Scientist: A tyrosine in a target loop sits beside the binder's first helix. The target is 18S rRNA aminocarboxypropyltransferase from Microsporidia incertae sedis, and the binder is a 64-residue minibinder.

Target: MPLLYSFDMKQCFAKMCSAEKLVKQKIAKSLQPTRRFGGLVLSPKGTKTVSPPDRKYIDKYGLAVVDCSWNKVDQVDFTTLPVMRNRLLPYLVAANTVNYGRPCKLNCVEAFSAALYICGYKEDAEKILEPFPYGMEFLKINKELLESYSQCETAEDVIAVQNKYTSIGKNKE

Starting design: QKKKLYYLLFKAQKAMEDRDPKKAKYYAKRFYKAAKGDDHFMLVAKMLYKMLKADKEYRKALNQ

A model of the two together, with the target as the first chain:
């Protein structure tokens, strides 16, 4: 299991926050938002998608999520934070009860699992979900997407895979 | 391959994000029909309908 971290923005619903559960279980560590971090950061400020080449940053420095409420993400001043390797996740179906029906709005443990899977940590991606009742369903409904993304060589390839599933009208026929 | 299922689900979710309940209902119905025969996608379809009902009920409550 790579080193896992959560940047605590102190805006999450405690009962529904999967990152706080992972920190309490000592699977992830909490970081202050001002902390420099050399690893990969799953963040709404990403301009690049996660792709398999990002494995080297996860191996060396670890993987982090930004733990904030989706309702309050626009209130976070990201310009005061250190420069990071921010990444978006590609299209995936959320299985958690909080973000159901919001596209590409995975909770923190789903985001960790997706990034781990795409970067080749497939056993760890399954293991991190074990404490969560929706965890195995997340992997089952996303199996084809995650496998396809994990076989890509670049972030651009990941976007091409995403586009095959999200924007092709001929697939309706 | 499940390309049609992922496409219809993406369009339904996009319509919900765009606050377009007519499009969301349209794509959710098509997704439900396409999910027949796949237990996992049928569960997703049922949950999608549940969320559409909750959103519609929320707007009705606010308009009272």
């Amino acid at each position: 299991m790579p080193l896992l971290y959560s940047f605590d923005m102190k805006q999450c619903f405690a009962k529904m926050c999967s990152a706080e559960k992972l920190v309490k279980q000592k699977i992830a560590k909490s970081l202050q938002p001002t902390r420099r971090f050399g690893g990969l950061v799953l963040s709404p400020k990403g301009t690049k998608t996660v792709s398999p080449p990002d494995r080297k940053y996860i191996d060396k420095y670890g993987l982090a999520v930004v733990d904030c409420s989706w309702n309050k993400v626009d209130q976070v001043d990201f310009t005061t934070l250190p420069v990071m390797r921010n990444r978006l996740l590609p299209y995936l179906v959320a299985a958690n009860t909080v973000n159901y029906g919001r596209p590409c709005k995975l909770n923190c443990v789903e985001a960790f699992s997706a990034a781990l899977y795409i970067c080749g940590y497939k056993e760890d991606a399954e293991k991190i979900l074990e404490p969560f009742p929706y965890g195995m369903e997340f992997l089952k409904i996303n199996k084809e997407l995650l496998e396809s993304y994990s076989q890509c060589e670049t972030a651009e390839d990941v976007i091409a895979v995403q586009n095959k599933y999200t924007s092709i009208g001929k697939n309706k026929e | 391959q499940k390309k049609k299922l992922y496409y219809l689900l993406f369009k339904a979710q996009k319509a919900m994000e765009d606050r377009d309940p007519k499009k969301a209902k349209y794509y959710a119905k098509r997704f439900y029909k396409a999910a027949k025969g796949d237990d996992h996608f049928m569960l997703v379809a049922k949950m999608l309908y549940k969320m559409l009902k909750a959103d519609k009920e929320y707007r009705k409550a606010l308009n009272q």

Colleague: That is Tyr91. All structures and binding effects here are computed, not measured.

Scientist: In which direction does the binder substitution Phe10Leu push binding?

Colleague: Downward, by prediction. Phe10, in helix 1, packs against the target's Tyr91 and Thr166, and its backbone hydrogen-bonds to Tyr91. The mutant has no reliable pose; leucine may be a poor replacement for the flat ring.

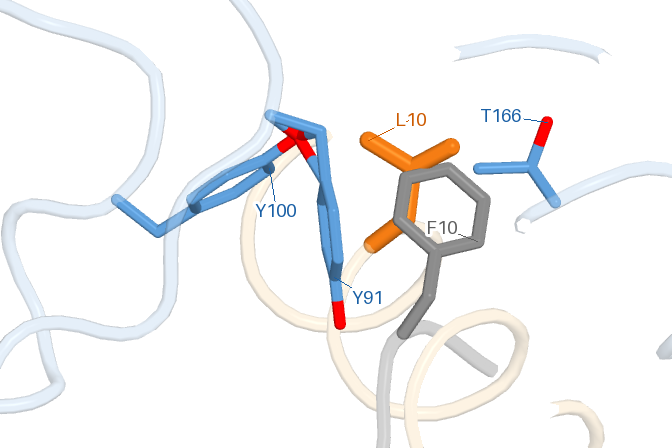
Phe10Leu near the target's Tyr91 and Thr166, with the old side chain gray, the new one orange and target residues blue. Each close-up shows one of several predicted models, with close polar atoms joined by dashes; the text follows the consensus of the predictions, so the two can differ.

Scientist: Would Leu9Lys outcompete the starting design?

Colleague: No, it is predicted to lose. Leu9, also in helix 1, rests on the target's Val93. Lysine brings charge to a nonpolar contact, a possible reason its placement is uncertain.

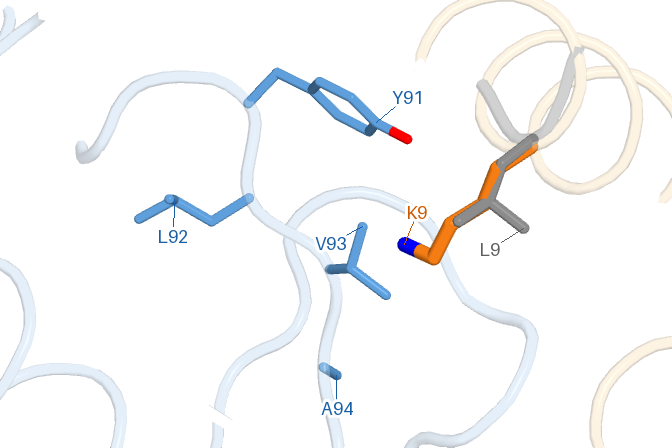
Leu9Lys, overlaid on the earlier pose, near the target's Tyr91 and Val93.

Scientist: Would Gln13Leu hurt the binder's grip?

Colleague: Yes, predicted binding weakens. Gln13, further along helix 1, only grazes the target's Tyr91 and Val93. Leucine removes a polar amide, but with no dependable pose, the cause is unclear.

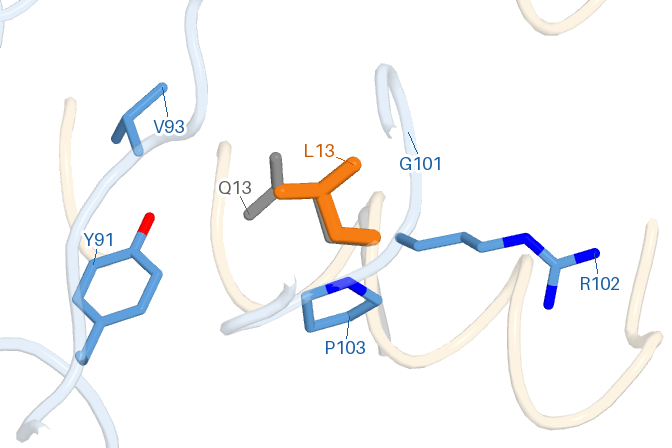
Gln13Leu, overlaid on the earlier pose, near the target's Tyr91 and Val93.

Scientist: Is Phe10Glu an improvement?

Colleague: No, a predicted step backward, without a settled pose. A carboxylate probably makes a poor substitute for the ring lying against the target's Tyr91 and Thr166.

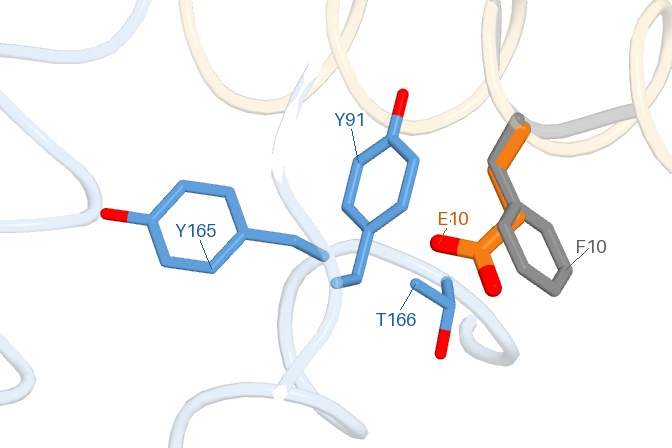
Phe10Glu, overlaid on the earlier pose, near the target's Tyr91 and Thr166.

Scientist: Does Leu9Trp make the association less stable?

Colleague: Yes, in the prediction, and the binder's position is uncertain. Tryptophan is hydrophobic but bulky. Taken with lysine, this suggests the target's Val93 prefers a compact, nonpolar partner.

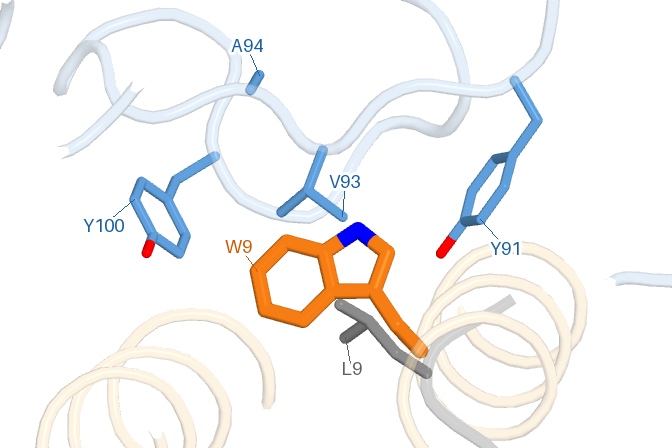
Leu9Trp, overlaid on the earlier pose, near the target's Val93 and Tyr100.

Scientist: Is binding worse or better with Met51Leu?

Colleague: Neither; it is predicted to be about unchanged. This helix 3 position trades the target's Tyr100 for Arg102. The binder also loses Phe10's backbone bond to Tyr91 and Glu17's contact with Pro103, at no evident cost. The starting design stays.

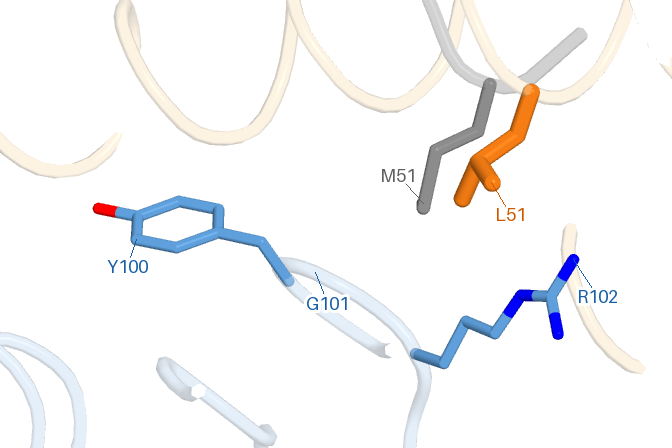
Met51Leu near the target's Tyr100 and Arg102.

Scientist: Which way does Lys2His push binding?

Colleague: Sharply upward, by prediction, making this the best design so far. Lys2, in the N-terminal loop, hardly reaches the target's Glu144, whereas His2 hydrogen-bonds to it through the backbone. The binder's Gln13 gains a hydrogen bond to Tyr91, while Tyr6 and Phe10 lose their backbone bonds to it, and Tyr6 its packing there. The benefit may come from this wider resettling.

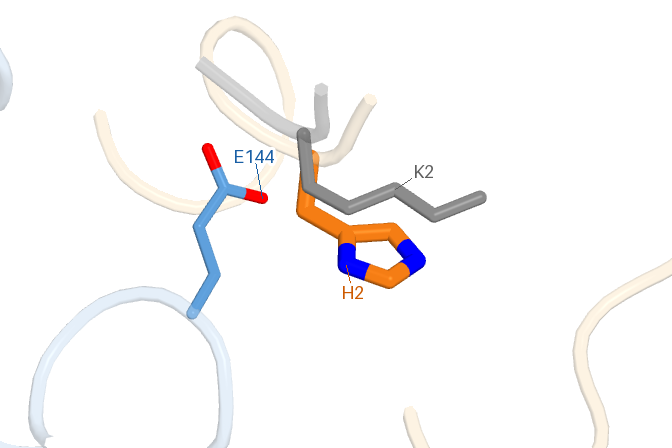
Lys2His beside the target's Glu144.

Scientist: Would adding Lys3Ile outcompete the best design so far?

Colleague: No, it is expected to lose. Lys3, in helix 1, packs against the target's Lys164, Tyr165 and Ile168. Isoleucine keeps only the first two, and the binder's Tyr7 also loses Ile168. Lysine's longer reach seems useful.

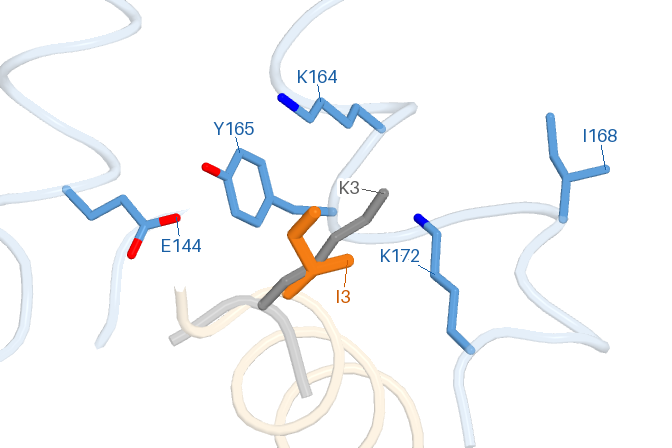
Lys3Ile near the target's Lys164, Tyr165 and Ile168.

Scientist: With His2 present, would Phe10Leu hurt the grip?

Colleague: Yes, predicted binding weakens greatly. Phe10 here still packs against the target's Tyr91 and Thr166, while the leucine mutant cannot be placed reliably. The ring appears to matter even without the backbone bond.

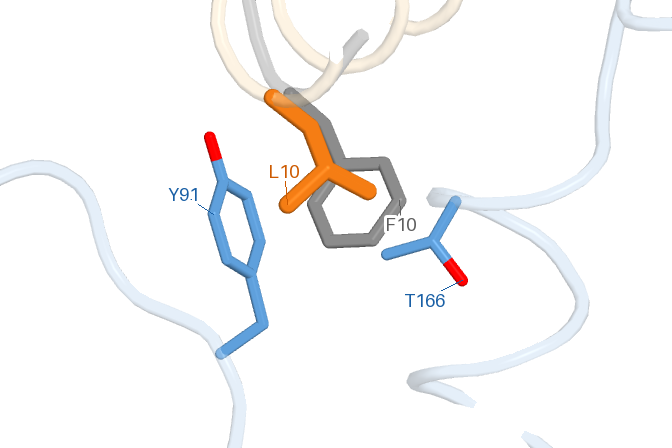
Phe10Leu near the target's Tyr91 and Thr166.

Scientist: Is Tyr6Val an improvement on the best design so far?

Colleague: No, a large predicted step backward. Tyr6, in helix 1, packs against the target's Val93, Glu144, Leu145 and Tyr165, and hydrogen-bonds to Ile141's backbone. Valine keeps Leu145 and Tyr165 and picks up Tyr91, but is short and has no hydroxyl. His2's backbone bond to Glu144 disappears too.

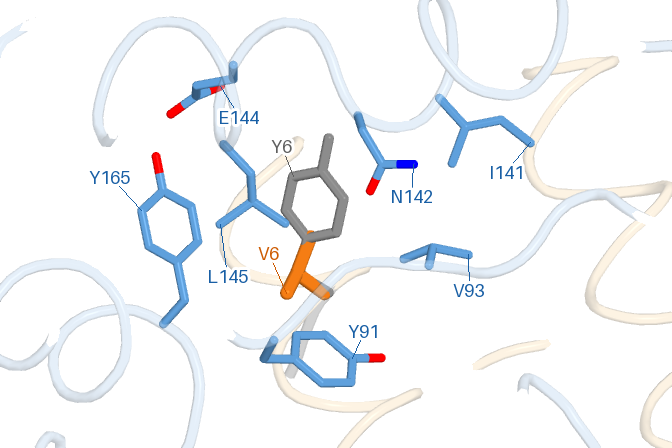
Tyr6Val among the target's Tyr91, Val93, Ile141, Glu144, Leu145 and Tyr165.

Scientist: Does His40Phe make the association less stable?

Colleague: Yes, much less, in the prediction. His40, in helix 3, hydrogen-bonds to the target's Glu137 and packs against it, Lys140 and Ile141. The mutant has no trustworthy pose; a larger, nonpolar ring may fit badly beside those charges.

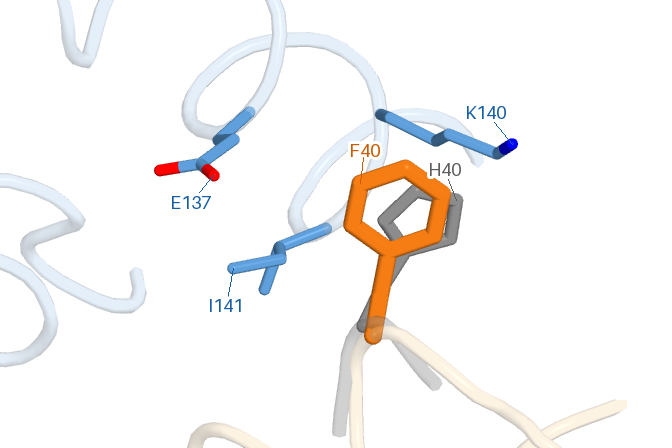
His40Phe near the target's Glu137, Lys140 and Ile141.

Scientist: Is binding worse or better with His40Thr?

Colleague: Better, as predicted, so Thr40 joins His2. Threonine keeps the target's Lys140 and Ile141 but gives up Glu137, and the binder's Phe41 loses Ile141. Lost contacts don't explain a gain, though a smaller residue may sit more comfortably. The Glu137 bond looks dispensable, so its loss alone hardly accounts for the phenylalanine result.

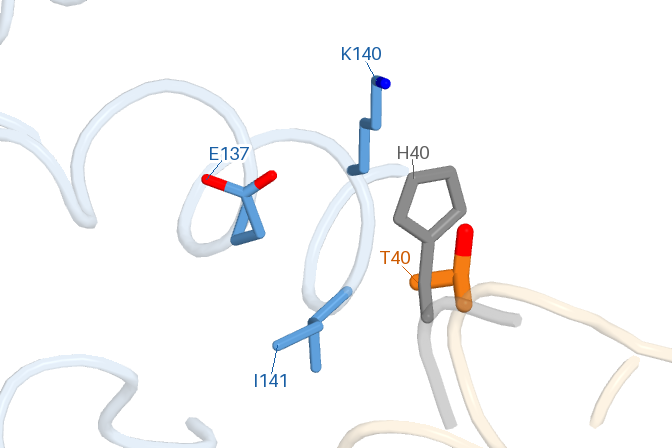
His40Thr near the target's Glu137, Lys140 and Ile141.

Scientist: In which direction does Tyr6His push binding?

Colleague: Steeply downward, by prediction. Histidine keeps the target's Leu145 and Tyr165, and packs against and hydrogen-bonds to Tyr91, but loses Val93, Glu144 and the Ile141 bond. The binder's Glu17 gains a salt bridge to Lys105 and Met47 meets Ala95, while Tyr7 loses Thr166 and Gln13 its Tyr91 bond. Like valine, histidine apparently lacks tyrosine's reach.

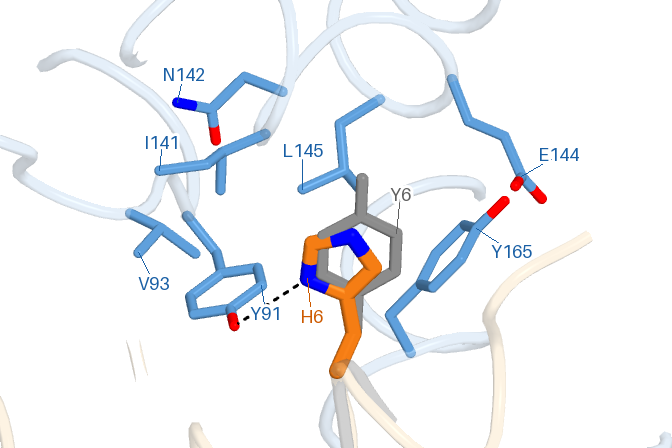
Tyr6His among the target's Tyr91, Val93, Ile141, Glu144, Leu145 and Tyr165.

Scientist: Would Gln1Ser outcompete the best design so far?

Colleague: Yes, it is predicted to, and Ser1 is kept. At the binder's N-terminus, glutamine only brushes the target's Glu144, whereas serine hydrogen-bonds to it. His2 gives up one bond to that glutamate but retains its backbone bond. A small hydrogen-bond donor may suit the carboxylate better.

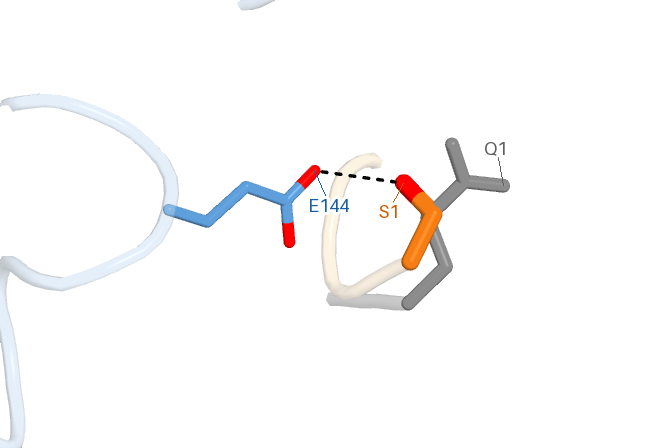
Gln1Ser beside the target's Glu144.

Scientist: With Ser1, His2 and Thr40 together, would Phe10Leu hurt the grip?

Colleague: Yes, predicted binding is far weaker. Leucine touches the target's Tyr91 and Thr166 just as phenylalanine does. The binder's Tyr6 regains its backbone bond to Tyr91, while Gln13 loses its own bond there. Touching the same neighbors seems not to replace an aromatic face.

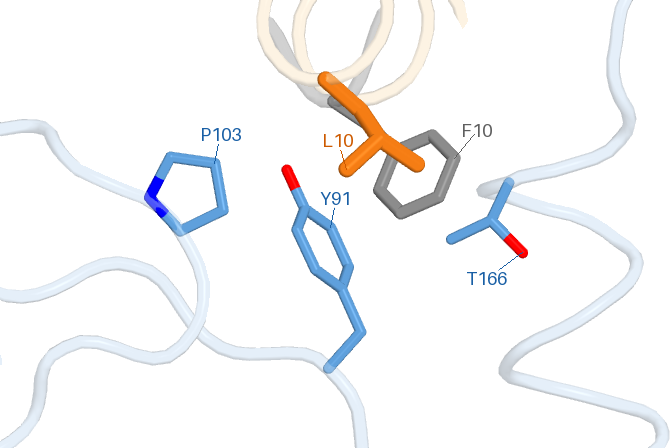
Phe10Leu near the target's Tyr91, Pro103 and Thr166.

Scientist: Is Lys4Leu an improvement?

Colleague: No, the predictions are roughly equal. Neither residue makes lasting target contact from this helix 1 position, which probably explains the indifference. Lys4 stays.

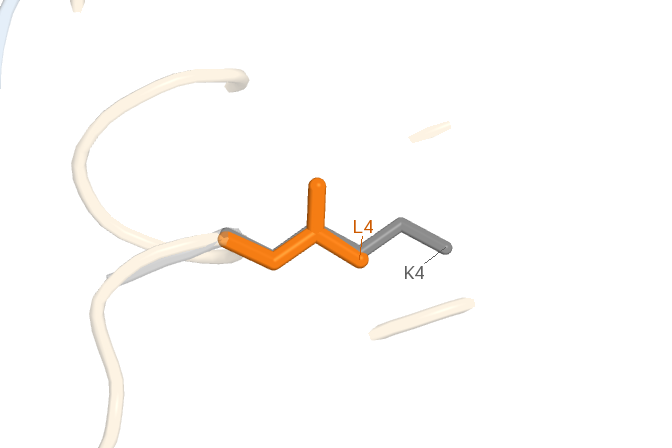
Lys4Leu, with no target residue close enough to draw.

Scientist: Does Gln13Tyr make the association less stable?

Colleague: No, computed stability is about the same. Gln13 hydrogen-bonds to the target's Tyr91 and packs against Cys104. Tyrosine instead lies along Gly101, Arg102 and Pro103, and the binder's Tyr6 regains its backbone bond to Tyr91. The exchange seems to balance, and Gln13 stays.

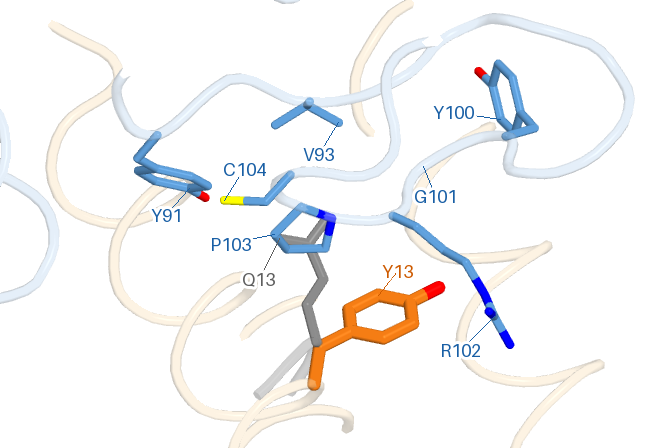
Gln13Tyr near the target's Tyr91 and the loop from Tyr100 to Cys104.

Scientist: Which design is best overall?

Colleague: The one carrying Gln1Ser, Lys2His and His40Thr. It is predicted to bind far better than the start, with a confidently modelled interface.

Final design: SHKKLYYLLFKAQKAMEDRDPKKAKYYAKRFYKAAKGDDTFMLVAKMLYKMLKADKEYRKALNQ

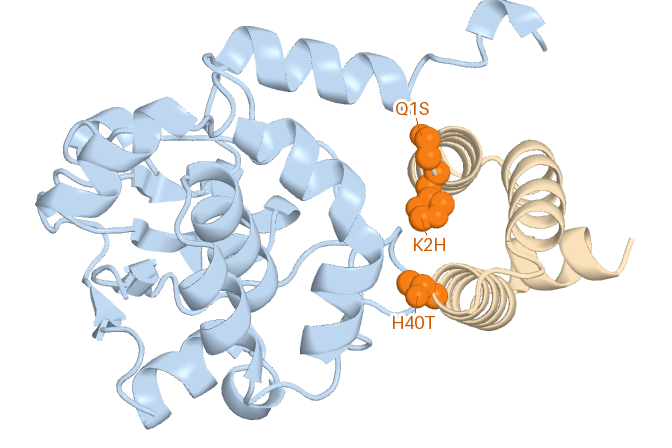
The final complex, with the target pale blue, the binder pale orange and side chains that differ from the start as orange spheres.

Scientist: What does this target want from a binder?

Colleague: The predictions favor an aromatic core on helix 1: Tyr6 reaching the target's Ile141 backbone amid Val93, Leu145 and Tyr165, and Phe10 against Tyr91 and Thr166. Around it, they favor a compact hydrophobe at binder position 9 for Val93, a long side chain at 3 for Ile168, and Ser1 and His2 hydrogen-bonding to Glu144. At 40, a small threonine suits the target's Lys140 and Ile141.

Binder position 13 accepts glutamine or tyrosine, both able to hydrogen-bond, while 4 and 51 tolerate leucine. The predictions argue against shortening the side chains at 3 or 6, losing the ring at 10, charge or bulk at 9, leucine at 13 and phenylalanine at 40.